Scientist: How does an antibody grip a surface where greasy and aromatic side chains sit among acids, amides and an arginine? The target is a bacterial SDR family oxidoreductase, possibly just one domain of it, and the binder is an antibody Fv.

Target: MWPESNIRVNSICPGYIYTSAFVNSCNDLGLDEEKENARASAMHLLGRQGRPEEVAAAVAFLASDESSFMTGSDLVVDGGYLAR

Starting design: VH: EVQLQQSGPELVQPGASVKISCKTSGYSSIYLVIHWVKQSHGKSLEWIGGIRIDDSYTSYKQSFKDKATLTVDKSSSTAYMELNSLTSEDSAVYYCATNSLKYWGQGTLVTVSA VL: DILLTQSPAILSVSPGERVSFSCRASQSVSNKLHWFQQRINGSPRLLIEYASTLKSGIPSRFSGSGSGTDFTLTINSVESEDIADYYCQQSKQLPKTFGSGTKLEIK

Computed backbone of the complex, before any changes:
């Protein structure tokens, strides 16, 4: 019997993601959303914050059989944030 | 689920300082802001200020700029508020709350007595 | 600072009655007006965001309306668990400000 030995566990390392949490944080602190977005965007090689659906696509990939040989890893979805 | 756990009640002397804590769990966004709100007995709620955990950026209500100091320990996801030069007018329950005041701590009673 | 004026200070109603809470802002806050409930010995609890959006997990007997300067929180059929203080709060500009509150009592 081979119980549950095929469970895979991985992590996603996103960069800055343009979400309602970002917008709310700007409002909470009296910060200009456009200037804050420019600051966060500049920290990424792609020159922008990511979108929620871009992170969701990576989650779906890690949950699917297309990632069957991945476990114990970190999938970096960060627009080049860490590569700077 | 998001939880905010505040430090316990404080009984302090006039002129002293107090530092109260707010430990967050279940919320890991780099956009987390912790707000502090004062409620004197029988009175409305008053916003003191907010601090962004990621970079310690702070915003204060003007009347609290010389009374309160907000800090954060990012590694423990704990926000702090220090109140200085305490008077009886500072006796209140102090709450911490997340972005948009969505989730609240249990409150910390500060009593300033002669 | 934006002043929020809540009226009346106390509402006394019987179970099952419809009740409305009023909040008036000293200047327009567009839809950036939110409603909180605070039961005795409890922390504030967010009920309504952005004038009319019911927060997940809040009973459907609560509703909100208004924009600009005049806002209303309504409970269609009051239940005993609704005994609390109710506050409006604006997020249009800093500092965030709260109304003085309305106490709901059951006759």
């Amino acid at each position: 019997m081979w119980p549950e030995s095929n469970i895979r566990v991985n992590s996603i390392c996103p960069g800055y993601i343009y979400t309602s949490a970002f917008v709310n944080s700007c409002n909470d602190l009296g910060l200009d959303e456009e200037k804050e977005n420019a600051r966060a965007s500049a920290m990424h090689l792609l020159g922008r914050q990511g979108r929620p659906e871009e992170v969701a696509a990576a989650v779906a990939f890690l949950a699917s059989d297309e990632s069957s040989f991945m476990t114990g890893s970190d999938l970096v979805v960060d627009g080049g944030y860490l590569a700077r | 689920e998001v939880q905010l756990q505040q430090s316990g009640p404080e009984l302090v002397q006039p002129g002293a300082s107090v530092k109260i804590s707010c430990k967050t769990s279940g919320y890991s966004s780099i956009y987390l802001v912790i707000h502090w709100v004062k409620q004197s007995h029988g009175k409305s709620l008053e916003w003191i200020g907010g601090i962004r955990i990621d970079d310690s950026y702070t915003s204060y209500k003007q009347s609290f700029k010389d009374k309160a100091t907000l800090t954060v320990d990012k590694s423990s996801s704990t926000a702090y508020m220090e109140l200085n030069s305490l008077t009886s007018e500072d006796s209140a329950v102090y709450y911490c709350a997340t972005n948009s005041l969505k989730y609240w701590g249990q409150g910390t009673l500060v009593t300033v007595s002669a | 600072d934006i002043l929020l004026t809540q009226s009346p200070a106390i509402l006394s109603v019987s179970p099952g009655e419809r009740v409305s809470f009023s909040c008036r802002a000293s200047q327009s806050v567009s839809n950036k007006l939110h409603w909180f409930q605070q039961r005795i010995n409890g922390s504030p609890r967010l009920l309504i965001e952005y004038a009319s959006t019911l927060k997940s997990g809040i009973p459907s007997r609560f509703s909100g309306s208004g924009s600009g300067t005049d806002f209303t929180l309504t409970i269609n059929s009051v239940e005993s668990e609704d005994i609390a203080d109710y506050y409006c709060q604006q997020s249009k500009q800093l500092p965030k400000t709260f109304g003085s509150g309305t106490k709901l009592e059951i006759k």

Colleague: It has to cover the nonpolar patches while giving buried polar groups a partner. The structures and outcomes here are all computational predictions, plausible but not verified by measurement. Numbering runs sequentially along each chain. Binder residues are marked heavy or light, and unmarked ones are the target's.

At the start, heavy CDR-H1 lies against Y16, A21 and F22. Residues from both chains surround D28 and L29 on a target helix, and heavy R52 pairs with E36.

Scientist: Estimate whether heavy Y31R/G50L improves, impairs or maintains binding.

Colleague: It likely impairs it. Heavy Y31 rests on Y16, A21 and F22 and hydrogen-bonds to Q49, while heavy G50 grazes L29. The variant cannot be placed reliably. Arginine may suit that largely nonpolar patch poorly, or leucine may not fit where glycine sits.

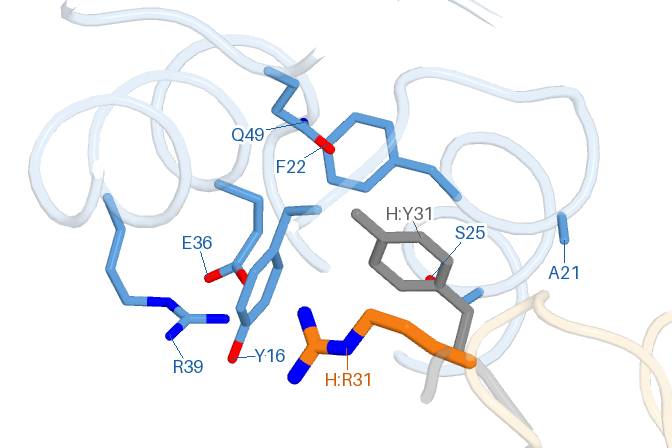
Heavy Y31R, laid onto the earlier pose near Y16, F22 and Q49, with the old side chain gray, the new one orange and target residues blue. Throughout, dashed lines are the polar contacts of just the one model drawn; the text counts only contacts that most of the models share.

Scientist: Does heavy R52F with light K96R outperform the best design so far?

Colleague: No, it is predicted to underperform. Heavy F52 meets Y16, giving up arginine's contact with L29 and salt bridge to E36. Light R96 hydrogen-bonds to the backbone of N27 and D28, but no longer pairs with D28's charge. Heavy D55 gains a bridge to R39, though it also nears the like-charged E36. Losing the original charge pairs plausibly outweighs the gains.

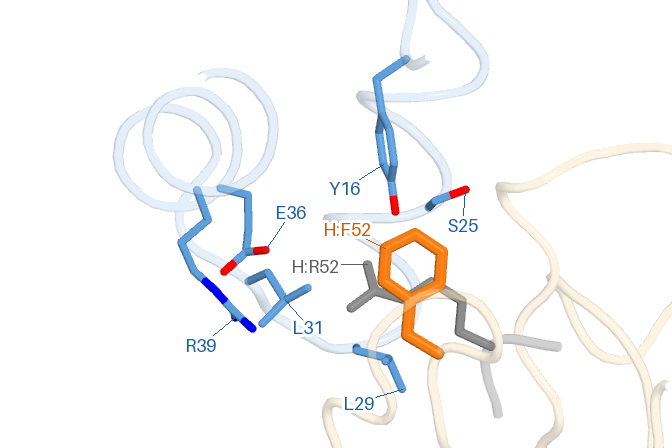
Heavy R52F with Y16, L29, E36 and R39.

Scientist: Is the antibody a worse binder after heavy S59M with light L94N?

Colleague: No, predicted binding is about the same. Methionine at heavy 59 touches L29, as serine does. Light N94 only skims the stretch from N27 to G30, where leucine leans on D28 and L29. Light K96 trades its D28 salt bridge for hydrogen bonds to N27, which may offset the losses.

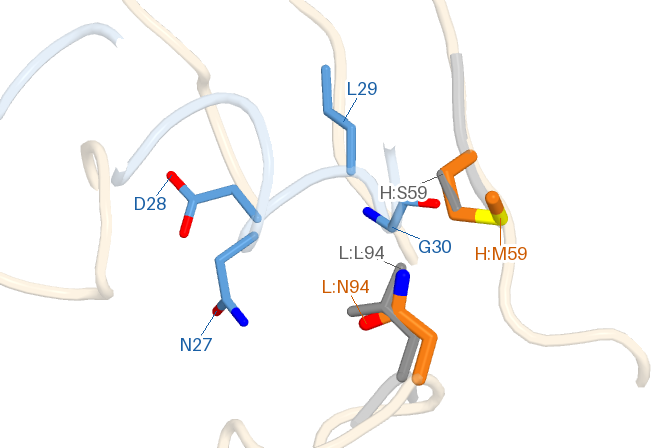
Light L94N and heavy S59M with N27, D28, L29 and G30.

Scientist: What happens to binding with heavy G50M/Y57F?

Colleague: It likely falls sharply, and no dependable pose emerges. Heavy Y57 covers L29 and L31, and phenylalanine keeps that ring, so I suspect crowding by methionine near L29. Both designs that enlarge heavy G50 fare badly, but each has another substitution, and the missing hydroxyl could matter here.

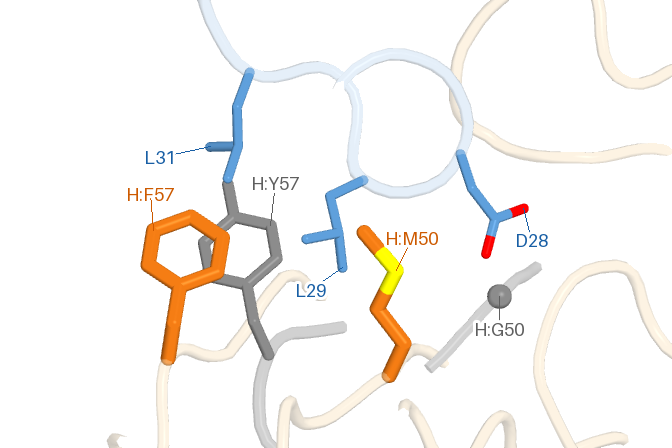
Heavy Y57F/G50M with D28, L29 and L31.

Scientist: Give me a call on heavy S59F/S100K: keep, cut or indifferent?

Colleague: Cut; predicted binding is much worse. Heavy S59 touches L29, and heavy S100 makes a backbone hydrogen bond to D28. The variant has no trustworthy placement. Lysine near an aspartate sounds attractive, but light K96 already pairs with it. Size alone seems an incomplete explanation, since heavy 59 accepts methionine in an earlier design.

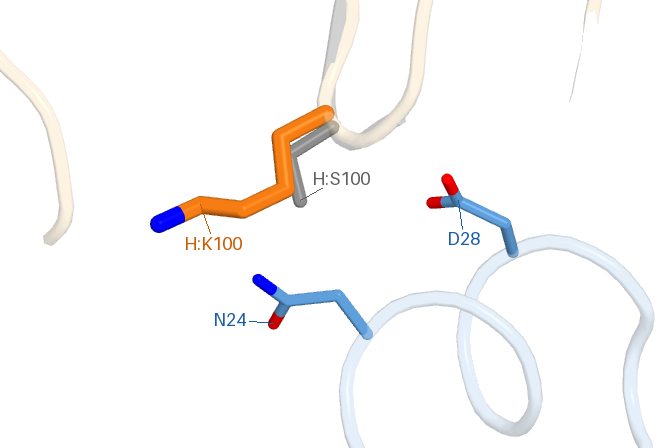
Heavy S100K with N24 and D28.

Scientist: How would you estimate the effect of heavy Y31V/N99D?

Colleague: It likely maintains binding. Heavy V31 keeps Y16, A21 and F22 and adds S25, but cannot hydrogen-bond to Q49. Heavy 99 goes from marginal contact to nothing lasting. Heavy I30 reaches Y81, heavy V33 leaves D28, and heavy S100 bonds to D28 in a different way. These shifts appear to balance.

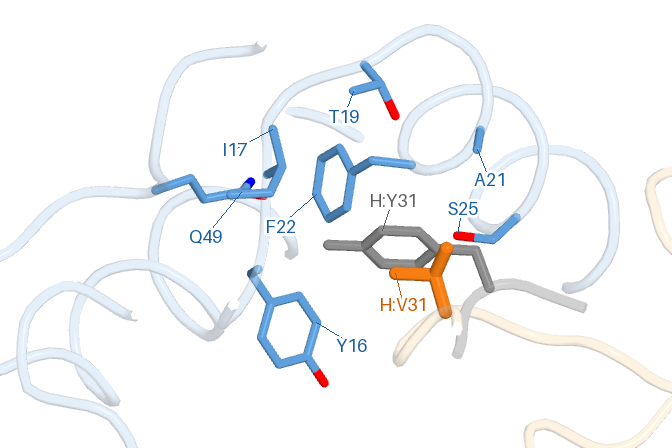
Heavy Y31V with Y16, A21, F22, S25 and Q49.

Scientist: Does heavy Y31V/S100G beat the best design so far?

Colleague: No, it is expected to bind less well. This time heavy V31 touches only Y16 and F22. Heavy I30 again gains Y81, and heavy V33 again loses D28. Heavy G100 preserves the backbone bond to D28. Compared with the previous design, glycine's flexibility may cost something, or heavy N99D may provide some compensation.

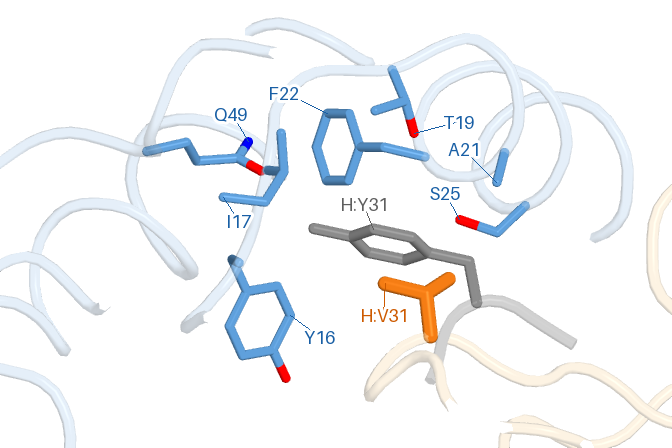
Heavy Y31V with Y16, A21, F22 and Q49.

Scientist: Is binding worse after heavy Y31F with light L94G?

Colleague: Yes, the prediction is worse. Heavy F31 sits on A21, F22 and S25, without the Q49 bond, and both it and heavy I30 lose Y16. Light G94 has no side chain to cover D28 and L29. Heavy D55 pairs with R39 and heavy S59 bonds to L29's backbone, but apparently that cannot make up for the uncovered surface.

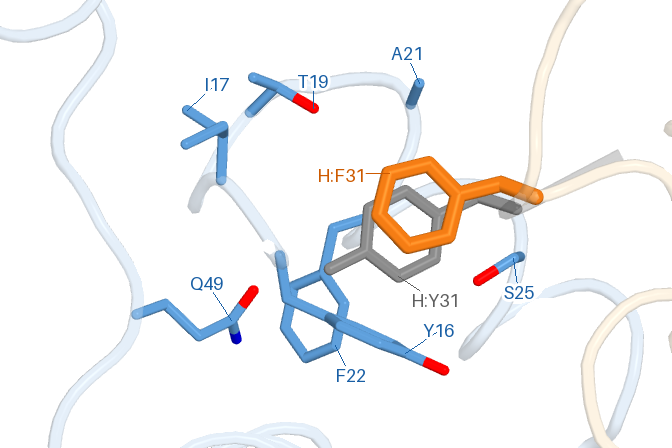
Heavy Y31F with Y16, A21, F22, S25 and Q49.

Scientist: Where does binding go with heavy Y31L/D54P?

Colleague: It likely goes down. Heavy L31 retains only A21 and F22, while proline at heavy 54 brushes Y16 much as aspartate does. Heavy I30 loses Y16, heavy V33 loses D28 and heavy S59 loses L29. New polar links, heavy R52 to S25 and heavy D55 to R39, seem insufficient, and heavy D55 also approaches E36.

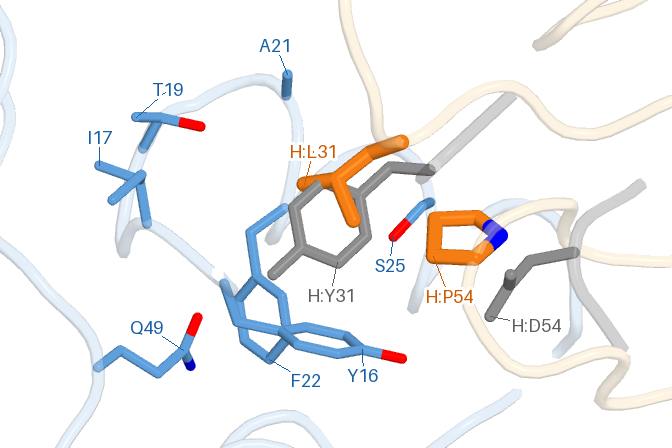
Heavy Y31L/D54P with Y16, A21, F22 and Q49.

Scientist: Keep, cut or indifferent on heavy I30R/Y31T?

Colleague: Indifferent; predicted binding is flat, so the starting design stands. Heavy T31 holds Y16 and F22 but gives up A21 and Q49, and heavy V33 slips off D28. Heavy R30 extends beyond isoleucine's Y16 contact to G15 and Y81, and hydrogen-bonds to P14's backbone. Its reach may make up for its smaller neighbor.

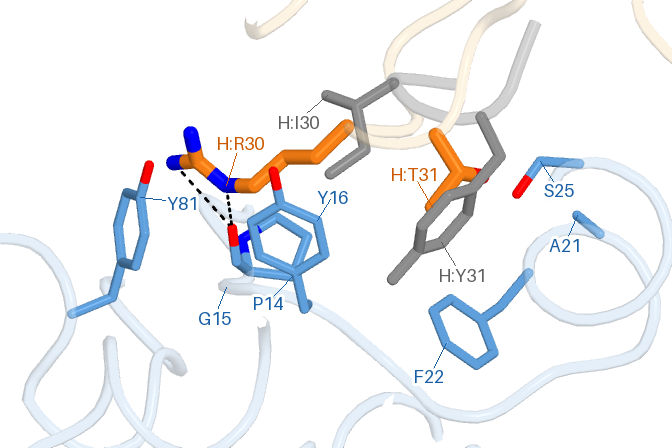
Heavy Y31T/I30R with P14, G15, Y16, F22 and Y81.

Scientist: Does heavy Y27R/R52E improve, impair or maintain binding?

Colleague: It likely impairs it severely, leaving the pose unresolved. Heavy Y27 has only a glancing contact with A21, whereas heavy R52 touches L29 and pairs with E36. Glutamate might suit nearby R39, but it would face E36 with the same charge. Both designs that remove this arginine lose ground, though neither isolates it.

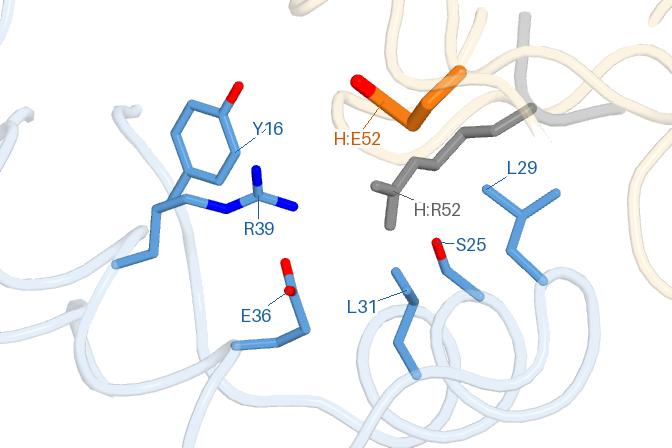
Heavy R52E with L29, E36 and R39.

Scientist: Does heavy S59N with light L94R outperform the best design so far?

Colleague: No, it underperforms in the model, which finds no convincing arrangement. Both original residues touch L29, and light L94 also meets D28. A long, charged arginine may fit poorly against that leucine, but without a pose I cannot separate its effect from the asparagine's.

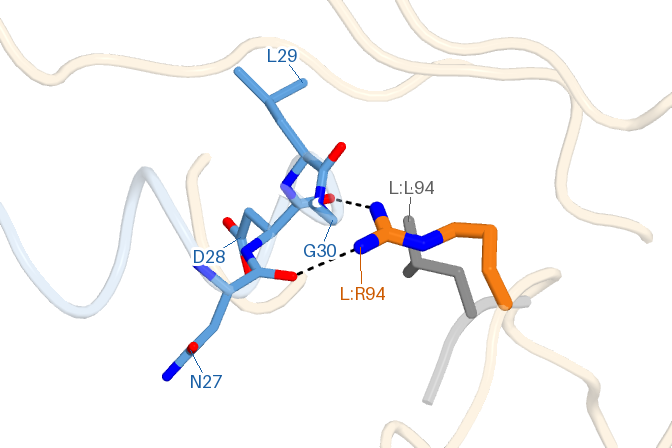
Light L94R with N27, D28, L29 and G30.

Scientist: Is it a worse binder after heavy I30V/H35N?

Colleague: No, it is predicted to bind better, and it becomes the best design so far. Heavy V30 keeps the Y16 contact. Heavy N35 hydrogen-bonds to D28 as histidine does, without pressing a ring against it, and heavy N99 gains a bond to A21's backbone. The smaller residues may let the loops settle more favorably, though the credit could belong to either.

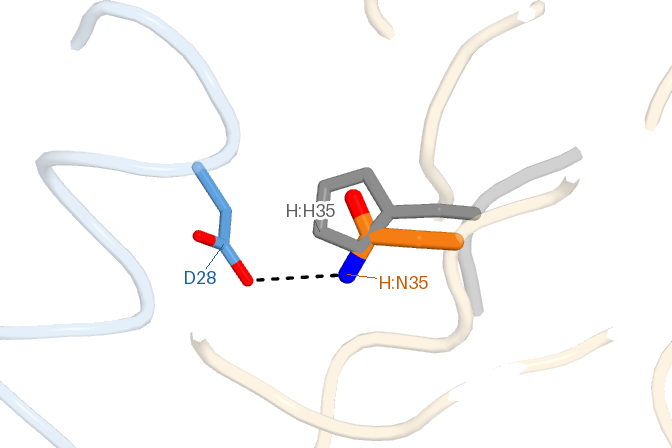
Heavy H35N with D28.

Scientist: What happens with heavy Y31L/Y57A on that new background?

Colleague: Binding likely drops steeply, and the model cannot settle on a pose. One tyrosine serves Y16, A21, F22 and Q49, and the other covers L29 and L31. Shrinking both probably strips too much contact from separate parts of the site.

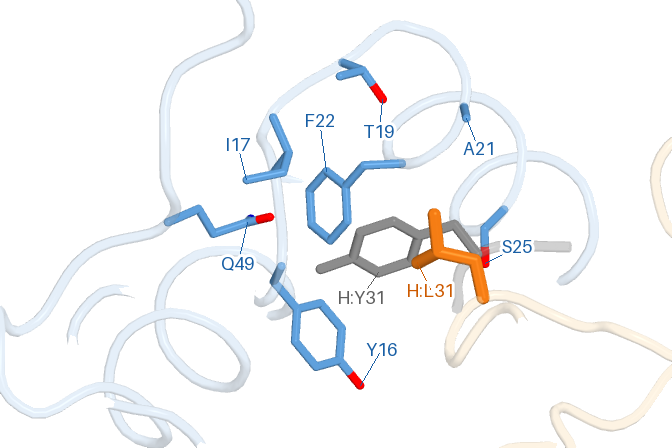
Heavy Y31L with Y16, A21, F22 and Q49.

Scientist: What is your call on heavy Y31W with light Y50H?

Colleague: Keep; predicted binding improves, so both carry forward. Heavy W31 preserves tyrosine's contacts and the Q49 hydrogen bond, lies against A40 and Q49, and bonds to I17's backbone. Indole offers a broader face while retaining a hydrogen-bond donor. Light 50 goes from grazing N24 to no persistent contact, so tryptophan is the likelier cause, though it is not tested alone.

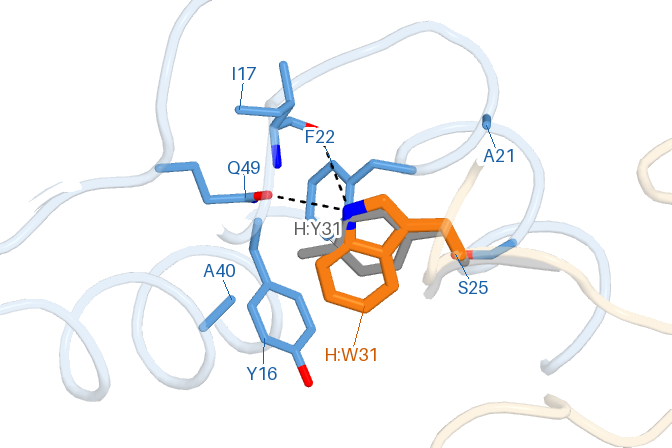
Heavy Y31W with Y16, I17, F22, A40 and Q49.

Scientist: Estimate what heavy V30Y/D54E does to binding.

Colleague: It likely improves it, giving a new best design so far. Heavy Y30 spans G15 as well as Y16. In the preceding best, heavy D54 hydrogen-bonds to Y16, whereas glutamate merely brushes Y16 and Y81. Heavy W31 adds S25, and light K96 bonds to N27. The wider coverage plausibly outweighs the lost bond.

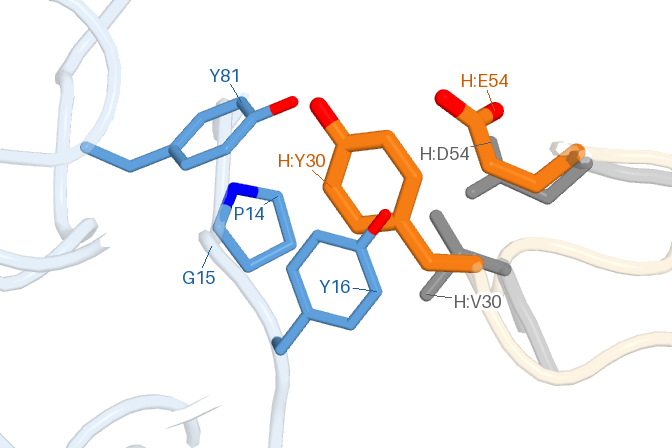
Heavy V30Y/D54E with G15, Y16 and Y81.

Scientist: Does heavy W31V/N35H outperform the best design so far?

Colleague: No, it is predicted to fall far short. Heavy V31 keeps A21, F22 and S25 but loses Y16, I17, A40 and Q49. Heavy Y30 leaves G15 for F22 and Q49, and heavy E54 bonds to Y16. Heavy H35 again presses on D28 while bonding to it, and the bonds from heavy N99 to A21 and heavy S100 to N24 disappear. Valine's earlier, milder results are against tyrosine; tryptophan seems to leave more to lose, and histidine may add to the cost.

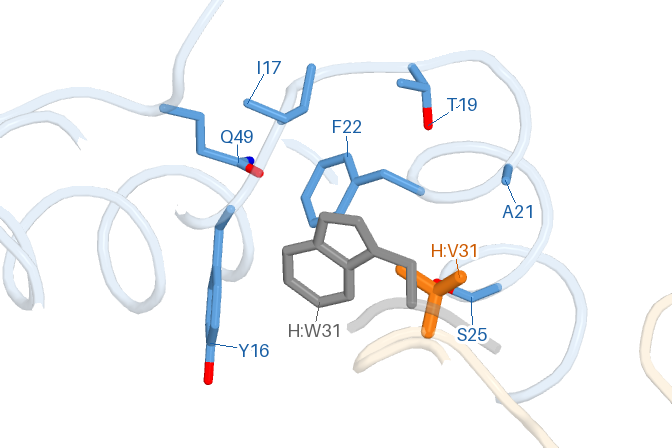
Heavy W31V with Y16, I17, A21, F22 and Q49.

Scientist: Which design comes out best overall?

Colleague: The one with heavy I30Y/Y31W/H35N/D54E and light Y50H. Its modelled interface is confident, and its predicted binding is far better than the starting design's.

Final design: VH: EVQLQQSGPELVQPGASVKISCKTSGYSSYWLVINWVKQSHGKSLEWIGGIRIEDSYTSYKQSFKDKATLTVDKSSSTAYMELNSLTSEDSAVYYCATNSLKYWGQGTLVTVSA VL: DILLTQSPAILSVSPGERVSFSCRASQSVSNKLHWFQQRINGSPRLLIEHASTLKSGIPSRFSGSGSGTDFTLTINSVESEDIADYYCQQSKQLPKTFGSGTKLEIK

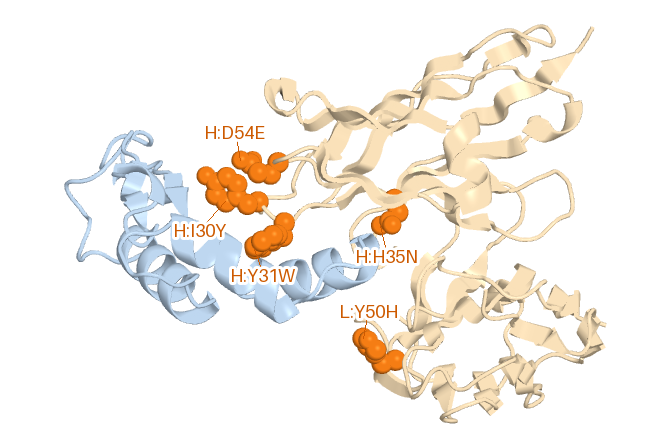
The whole final complex, with the target pale blue, the binder pale orange and side chains that differ from the start as orange spheres.

Scientist: So what does this target want from a binder?

Colleague: The predictions favor broad aromatic coverage around Y16 and F22: tryptophan at heavy 31, which also hydrogen-bonds to I17 and Q49, and tyrosine at heavy 30, which reaches G15. Around D28 they favor polar partners, namely a compact asparagine at heavy 35, serine at heavy 100 and lysine at light 96. L29 is covered by heavy V33, heavy Y57 and light L94. Opposite charges complete the interface, with heavy R52 facing E36 and heavy D55 facing R39.

The predictions argue against enlarging heavy G50, removing or reversing the charge at heavy 52, shrinking heavy W31, stripping the ring from heavy 57, and putting glycine or arginine at light 94 or lysine at heavy 100. Since the substitutions all come in pairs, each of these single-position preferences remains an inference.